# Editing an antibody Fv against a RelE/StbE toxin

The target is a bacterial type II toxin-antitoxin system mRNA interferase toxin of the RelE/StbE family.

Target sequence: MIKVVFTPHFRKSYKKLVKNSEKLKSVIHEKLKLFERNPLDPSLKNHNLKGKLKGYRAIVIGYDLRAIFRCEDEIVIFFDIGTHDEVYGG

Starting Fv, with the heavy and light chains each numbered sequentially: VH: EVQLQQSGTVLARPGASVKMSCKASGYTSRVATYHWVKQRPGQGLEWIGTIDDKRRHTSYNQKFKGKAKLTAVTSASTAYMEVSSLTNEDSAVYYCTRSVYTRSDIEVYWGQGTSVTVSS VL: DVLMTQTPLSLPVSLGDQASISCRSSQSLEPLLGDYFLEWYLQKPGQSPKLLIYKASNRASGVPDRFSGSGSGTDFTLKISRVEAEDLGVYYCFQDDDGGTFGGGTKLEIK

Modelled complex:
């Protein structure tokens, strides 16, 4: 059974995103629940990241939003969520 | 079985700094979060801050920003806290915790505490 | 910062009594997928705190079923259905939703 962890930084980023949008909160929850059921669902666009984030993966939450994670042993660890520039920049 | 061993008792002078450690033994290769907690004699628990073992992201209680500095060495399974510009108010027991939250479960371990005494 | 107001500060009981401890946060805690990052701890004299409840309502491994947690939003409660001598000590709530904050503690003691 795949175990999912949300890091403190992910949770902080999540709170910022949903503070002003109940609609975005619902979208994020729907995508994360879908990930738990079927992480390879095509609508997630689950893909490897390159460059500075090589070794990490992303799923697409919405238009510009990504959730960044890594698989380690049998644990999926979400490290960040935000716009492409927010999660990719750095 | 995971155990957290904290560094030994510190006797310090005002104005000095102290760096204490928290070493996990029996550790599996899981990503973890460390919290540091202060407890003065006869008083409650006070959260200092958190460090994310893998990415080294930190979050601090506003009261301790600039006062405490959290670091970690993942390959050594050890978290560190440095407390600077010591005063009598810093005399306390300092705990570390190591936690892994999953959707279905939690693992939380506490160290035995490090006693710091600042003599004027 | 999120403040956690814990009541009562002292809770004298007789063994076998039901006990109830409240924590209130200064702002609504934001659950993630229904999970609140709210914990309850027991600290006995001379010991490190021990986890009792996580995610507001889940008992940690090895915790007796007389302990239960509940709540949502700003209001959270720990209940002990039948107090035993081993339950005496100081109880703390802890939110890990936005930074970290402990409640002020509740001393459970014999009348």
């Amino acid at each position: 059974m795949i175990k999912v962890v949300f890091t403190p930084h992910f949770r902080k980023s999540y709170k910022k995103l949903v503070k002003n949008s109940e609609k975005l909160k619902s979208v994020i929850h729907e995508k994360l629940k879908l990930f738990e059921r079927n992480p390879l669902d095509p609508s997630l666009k689950n893909h490897n990241l390159k460059g500075k984030l090589k070794g990490y993966r992303a799923i697409v939450i919405g238009y510009d939003l990504r959730a960044i994670f890594r698989c380690e042993d049998e644990i999926v660890i979400f490290f960040d969520i935000g716009t492409h520039d927010e999660v990719y920049g750095g | 079985e995971v155990q957290l061993q904290q560094s030994g008792t510190v006797l310090a002078r005002p104005g000095a700094s102290v760096k204490m450690s928290c070493k996990a033994s029996g550790y599996t290769s899981r990503v973890a979060t460390y919290h540091w907690v202060k407890q003065r004699p006869g008083q409650g628990l006070e959260w200092i801050g958190t460090i994310d073992d893998k990415r080294r992201h930190t979050s601090y209680n506003q009261k301790f920003k600039g006062k405490a500095k959290l670091t970690a060495v993942t390959s050594a399974s050890t978290a560190y806290m440095e407390v600077s510009s010591l005063t009598n108010e810093d005399s306390a027991v300092y705990y570390c915790t190591r936690s892994v939250y999953t959707r279905s479960d939690i693992e939380v371990y506490w160290g035995q505490g490090t006693s710091v005494t600042v003599s004027s | 910062d999120v403040l956690m107001t814990q009541t009562p500060l002292s809770l004298p009981v007789s063994l076998g009594d039901q006990a109830s401890i409240s924590c209130r946060s200064s702002q609504s805690l934001e659950p993630l997928l229904g999970d609140y990052f709210l914990e309850w701890y027991l600290q006995k004299p001379g010991q490190s705190p021990k986890l009792l409840i996580y995610k507001a309502s889940n008992r940690a491994s090895g915790v007796p079923d007389r302990f239960s947690g509940s709540g949502s939003g700003t209001d959270f409660t720990l209940k002990i259905s039948r107090v035993e001598a081993e339950d005496l000590g100081v109880y703390y709530c802890f939110q890990d939703d936005d930074g970290g904050t402990f409640g002020g503690g509740t001393k459970l003691e014999i009348k």

Every structure and outcome here comes from computation, and none from measurement.

## Glycine in place of heavy Asp52

Heavy Asp52, in CDR-H2, only grazes target Thr7 and Phe79. Putting glycine there is predicted to be harmless. Gly52 makes no steady contact, and heavy Thr33 loses target Pro8. The aspartate apparently contributes little, and with nothing gained, the starting Fv remains the working design.

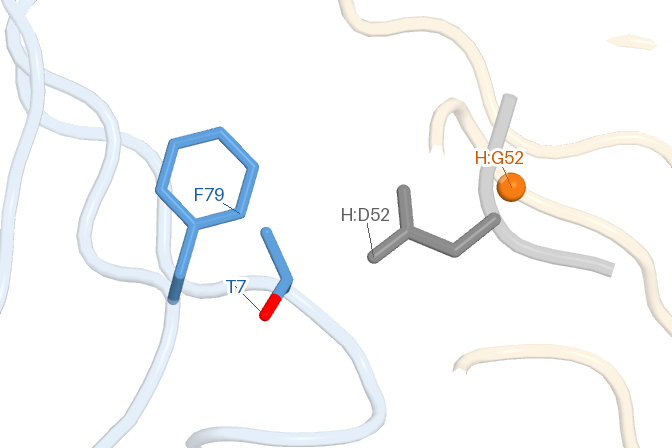
Glycine (orange, new) in place of heavy Asp52 (gray, old), with target Thr7 and Phe79 in blue. In every panel, a dashed line is a polar contact in that particular model; the text goes by what most predictions agree on, which may be fewer bonds.

## Arginine in place of heavy Lys54, isoleucine in place of light Phe37

Heavy Lys54, in CDR-H2, forms a salt bridge with target Glu72 and rests on target Phe79, near the like charge of target Arg70. Light Phe37, in CDR-L1, lies against target Arg11.

The edited pair scores level with the working design and is not kept. Arginine retains both the salt bridge and the repulsive neighbor, while isoleucine still meets Arg11, so the chemistry seems largely preserved.

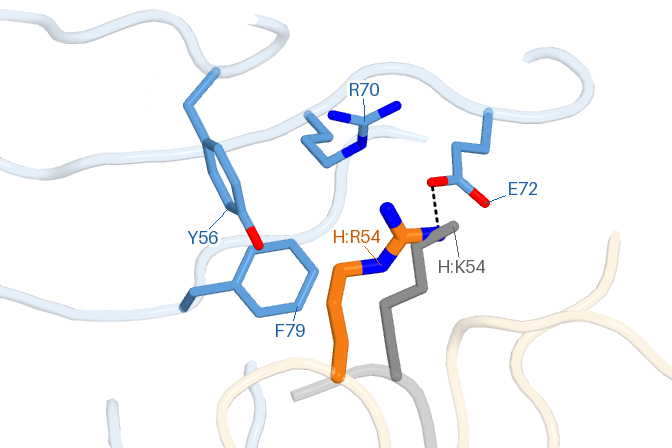
Arginine in place of heavy Lys54, with target Tyr56, Arg70, Glu72 and Phe79.

## Alanine in place of heavy Tyr101, phenylalanine and tyrosine in place of light Leu32 and Phe37

Heavy Tyr101, in CDR-H3, brushes target Val4 and Val5. In CDR-L1, light Leu32 sits on the target's aromatic patch of Phe6, Phe10 and Tyr14, and light Phe37 meets target Arg11.

These edits are expected neither to help nor to hurt, and are dropped. Light Phe32 covers the same patch and reaches Arg11, which light Tyr37 also touches. The patch appears to accept a larger hydrophobic group.

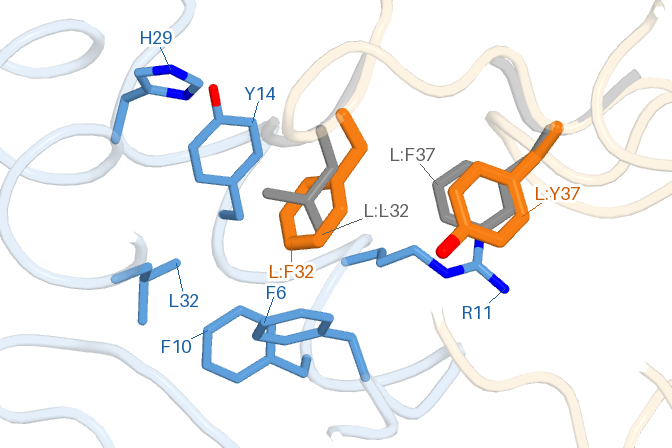
Phenylalanine and tyrosine in place of light Leu32 and Phe37, with target Phe6, Phe10, Arg11 and Tyr14.

## Phenylalanine in place of heavy Thr102, alanine and valine in place of light Leu32 and Leu33

Heavy Thr102, in CDR-H3, skims target Lys3, Val4 and Val5. Light Leu32 covers the aromatic patch, and light Leu33 touches target Phe6, His29, Leu32 and Lys33.

The design scores about the same, so the working design stands. The binder shifts: light Val33 takes over the aromatic patch, and light Ala32 meets target Tyr14 and Lys15. This rearrangement may compensate for the smaller side chains.

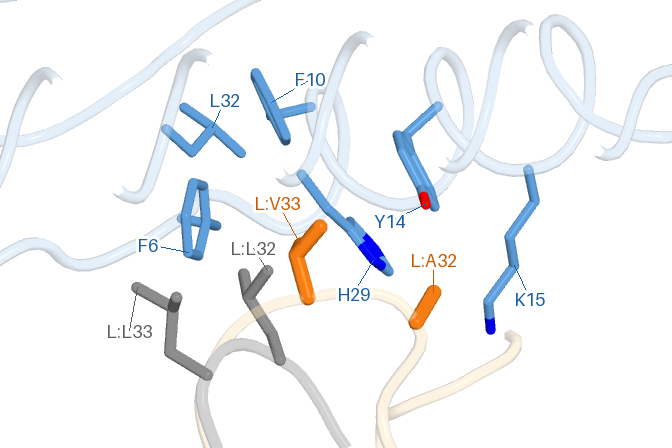
Alanine and valine in place of light Leu32 and Leu33, with the old binder overlaid on the new pose beside target Phe6, Phe10, Tyr14 and Lys15.

## Asparagine in place of heavy Ser29

Heavy Ser29, in CDR-H1, has only a glancing contact with target Glu72. Asparagine here is predicted to be helpful and enters the working design.

Asn29 is just as peripheral. Elsewhere, heavy Thr50 and Asp105 pick up target Pro8 and Lys3, while contacts with target Phe79, Lys15 and His29 are lost. The contacts do not clearly explain the gain.

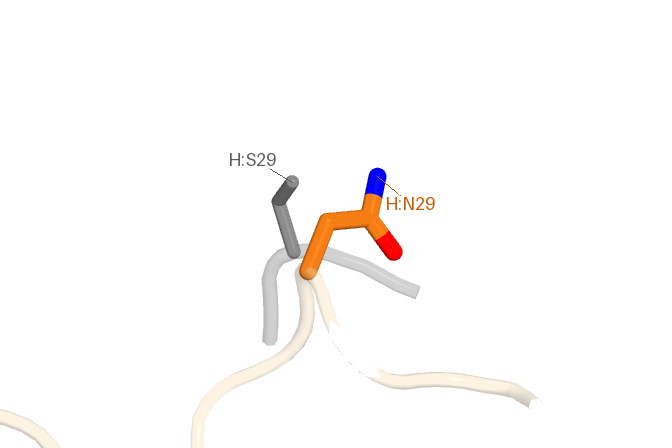
Asparagine in place of heavy Ser29, with the old binder overlaid on the new pose.

## Glutamate in place of heavy Asp52, leucine in place of light Glu30

Heavy Asp52 now hovers at the edge of target Thr7, Pro8 and His9. Light Glu30, in CDR-L1, forms a salt bridge with target Lys25.

This design scores above the working design and replaces it. Glu52, one carbon longer, lies against Pro8 and His9 and hydrogen-bonds to the His9 backbone. Leu30 trades the salt bridge for packing against target Tyr14 and Lys15. Better reach and added nonpolar contact are both plausible reasons, though neither edit is tested alone.

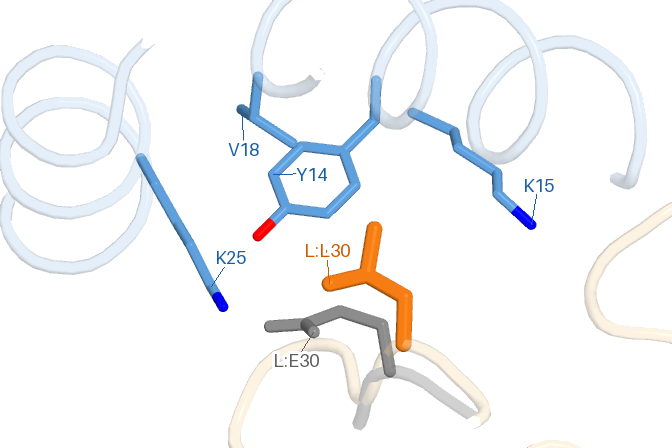
Leucine in place of light Glu30, with target Tyr14, Lys15, Val18 and Lys25.

## Arginine, phenylalanine and aspartate in place of heavy Val31, Arg55 and Arg103

Each heavy CDR receives one edit. Val31 touches target Ile77 and Phe79, Arg55 lies across target Tyr56 and Phe79, and Arg103 meets target Glu74.

Together the edits are expected to hurt, and none is kept. Arg31 gains a salt bridge to target Glu72, but leaves Ile77 and approaches target Arg70. Asp103 puts negative charge beside Glu74, while Phe55 retains both aromatic contacts. Charge repulsion and lost packing may outweigh the new bonds, but no single edit can be blamed.

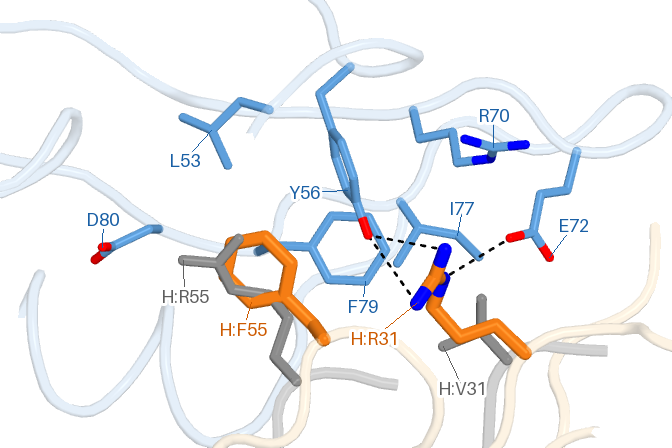
Arginine and phenylalanine in place of heavy Val31 and Arg55, with target Tyr56, Arg70, Glu72, Ile77 and Phe79.

## Valine in place of heavy Lys54, tyrosine in place of light Phe37

Heavy Lys54 rests on target Phe79 near target Arg70, and light Phe37 on target Arg11. Changing both is predicted to be harmless, and the working design stays as it is. Each new side chain keeps its packing partner. Valine also removes the like charge beside Arg70, which suggests that this repulsion costs little.

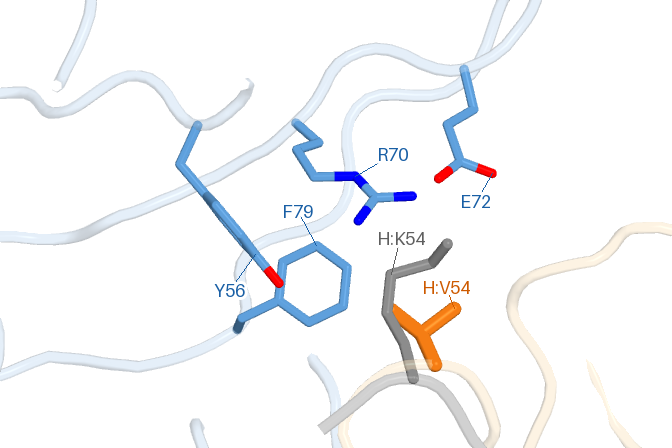
Valine in place of heavy Lys54, with target Tyr56, Arg70, Glu72 and Phe79.

## Tryptophan in place of both heavy Glu52 and light Phe37

Heavy Glu52 contacts target Pro8 and His9 and bonds to the latter's backbone, while light Phe37 touches target Arg11. With two tryptophans, the design scores far below the working design and is discarded.

Light Trp37 still meets Arg11. Heavy Trp52 touches target Thr7 and Pro8 but loses His9. Heavy Lys54 and Arg55 also leave target Phe79, and heavy Tyr101 loses a hydrogen bond to the backbone of target Phe6. The bulk of either ring, or both, may be dislodging the heavy loops.

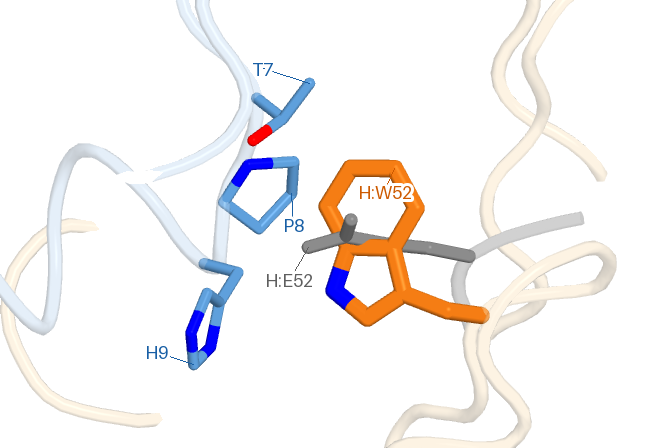
Tryptophan in place of heavy Glu52, with target Thr7, Pro8 and His9.

## Leucine in place of heavy Arg55

Heavy Arg55 stretches over target Tyr56 and Phe79. Leucine is expected to make no real difference and is not adopted. It touches the same two rings, implying that packing matters more here than positive charge.

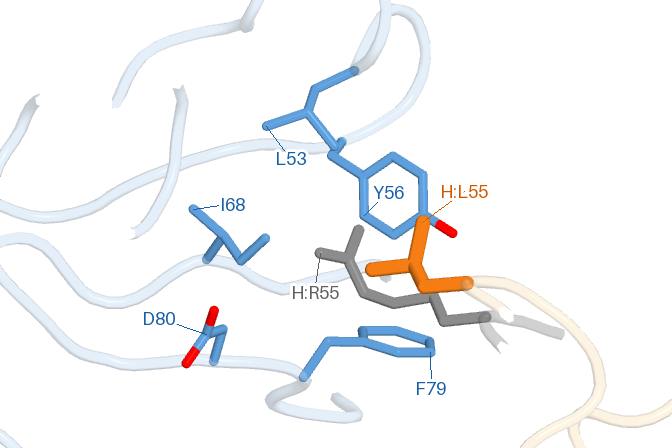
Leucine in place of heavy Arg55, with target Leu53, Tyr56, Ile68, Phe79 and Asp80.

## Methionine in place of light Leu30

Light Leu30 leans on target Tyr14 and Lys15. Methionine scores about equally, so leucine stays. The longer chain also reaches target Val18, but light Asp98 loses its salt bridge to Lys15, and the two effects may cancel.

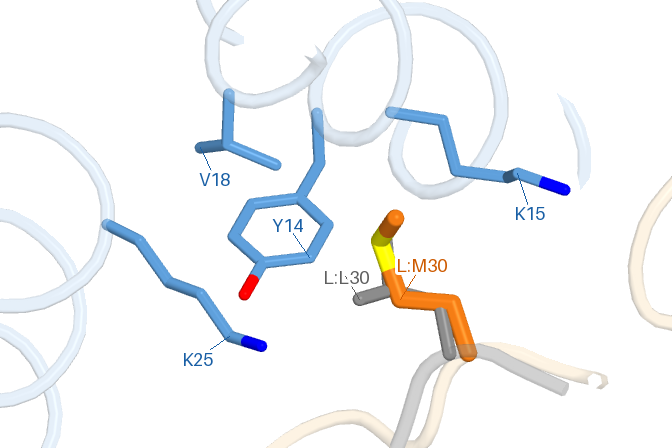
Methionine in place of light Leu30, with target Tyr14, Lys15, Val18 and Lys25.

## Histidine and glutamate in place of heavy Arg55 and Tyr101

Heavy Arg55 covers target Tyr56 and Phe79. Heavy Tyr101 now touches target Val5 and Ile77 and bonds to the backbone of target Phe6.

The pair is predicted to be harmless, though it is not carried forward. His55 keeps both rings and hydrogen-bonds to Tyr56, while Glu101 hardly reaches the target. Heavy Arg103 gains contacts with target Val4 and Phe6, perhaps making up for the tyrosine.

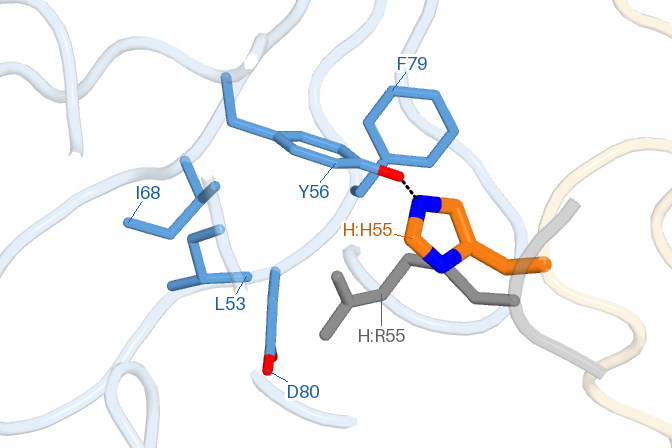
Histidine in place of heavy Arg55, with target Leu53, Tyr56, Ile68, Phe79 and Asp80.

## Isoleucine in place of heavy Thr102, serine in place of light Asp96 and Asp97

Heavy Thr102 grazes target Lys3 and Ile75. In CDR-L3, light Asp96 holds target Arg11 through a salt bridge and a backbone hydrogen bond, and light Asp97 pairs with target Lys15.

This combination is expected to help, and all three edits join the working design. Ser96 keeps the backbone bond and replaces the salt bridge with a hydrogen bond. Ser97 makes only faint contact, and Ile102 has no steady partner. Heavy Val31, Thr50 and Tyr101 gain target Glu72, Pro8 and Ile75, respectively. Serine is cheaper than aspartate to strip of water, which might contribute, but the edits' effects cannot be separated.

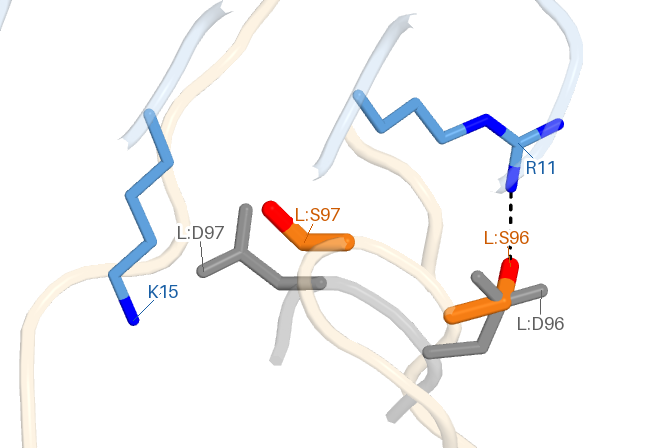
Serine in place of light Asp96 and Asp97, with target Arg11 and Lys15.

## Lysine in place of heavy Arg55

Heavy Arg55 still spans target Tyr56 and Phe79. With lysine, the design scores on a par with the working design, which keeps its arginine. Lysine meets the same rings, probably because it offers a similar hydrocarbon stalk.

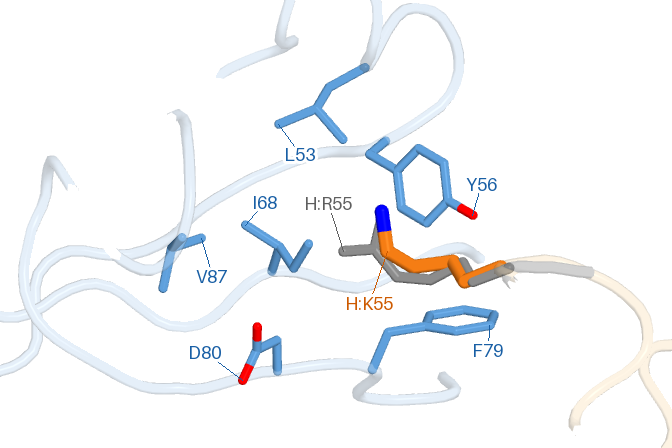
Lysine in place of heavy Arg55, with target Leu53, Tyr56, Phe79 and Val87.

## Leucine and alanine in place of heavy Arg55 and Ser59

In CDR-H2, heavy Arg55 rests on target Tyr56 and Phe79, and heavy Ser59 brushes target Lys12. Editing both is predicted to be harmless but no help, and neither edit is kept. Leu55 adds target Leu53 to the two rings, Ala59 has no steady contact, and heavy Thr50 loses target Pro8. These small exchanges seem to balance.

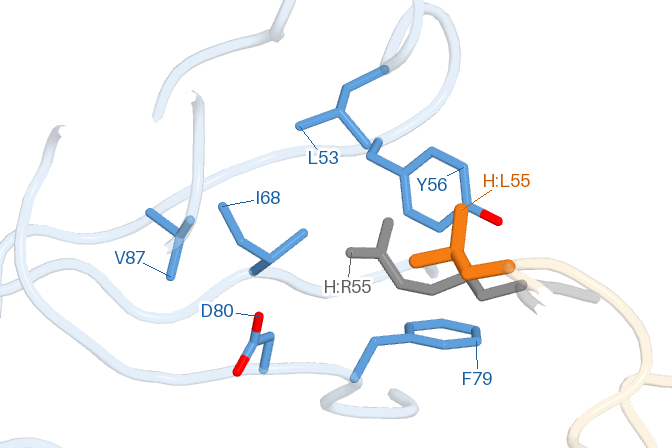
Leucine in place of heavy Arg55, with target Leu53, Tyr56, Ile68 and Phe79.

## The final design

The best design is the one completed by the CDR-L3 serines and heavy Ile102. It carries heavy Asn29, Glu52 and Ile102 with light Leu30, Ser96 and Ser97. It scores far above the start, and its interface is predicted with confidence.

Final sequence: VH: EVQLQQSGTVLARPGASVKMSCKASGYTNRVATYHWVKQRPGQGLEWIGTIEDKRRHTSYNQKFKGKAKLTAVTSASTAYMEVSSLTNEDSAVYYCTRSVYIRSDIEVYWGQGTSVTVSS VL: DVLMTQTPLSLPVSLGDQASISCRSSQSLLPLLGDYFLEWYLQKPGQSPKLLIYKASNRASGVPDRFSGSGSGTDFTLKISRVEAEDLGVYYCFQSSDGGTFGGGTKLEIK

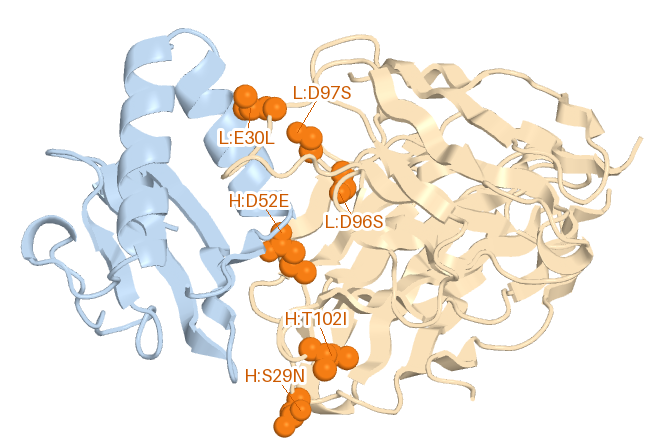
The final complex, with the target pale blue, the binder pale orange and side chains that differ from the start as orange spheres.

## What this target wants from a binder

On the light chain, the predictions favor hydrophobic side chains at 30, 32 and 33, covering the region around target Phe6, Phe10 and Tyr14, with some freedom in size. Phenylalanine, tyrosine or isoleucine at light 37 can lie against target Arg11. Serines at light 96 and 97, favored as part of a combined change, suggest that a small hydrogen-bonding partner is enough for Arg11, while light Asp98 pairs with target Lys15.

On the heavy chain, the favored design has glutamate at 52 reaching the backbone of target His9, and a compact valine at 31 on target Ile77 and Phe79. Heavy 54 and 55 pack against target Phe79, with 55 also on target Tyr56, and neither seems to need a charge. Heavy Tyr101 covers target Val5 and Ile75 but appears replaceable. Asparagine at heavy 29 is favored despite making little contact.

The predictions argue against putting tryptophans at both heavy 52 and light 37, and against the combination that brings heavy Arg31 beside target Arg70 and heavy Asp103 beside target Glu74. Overall, they favor close packing and well-placed hydrogen bonds over simply collecting salt bridges.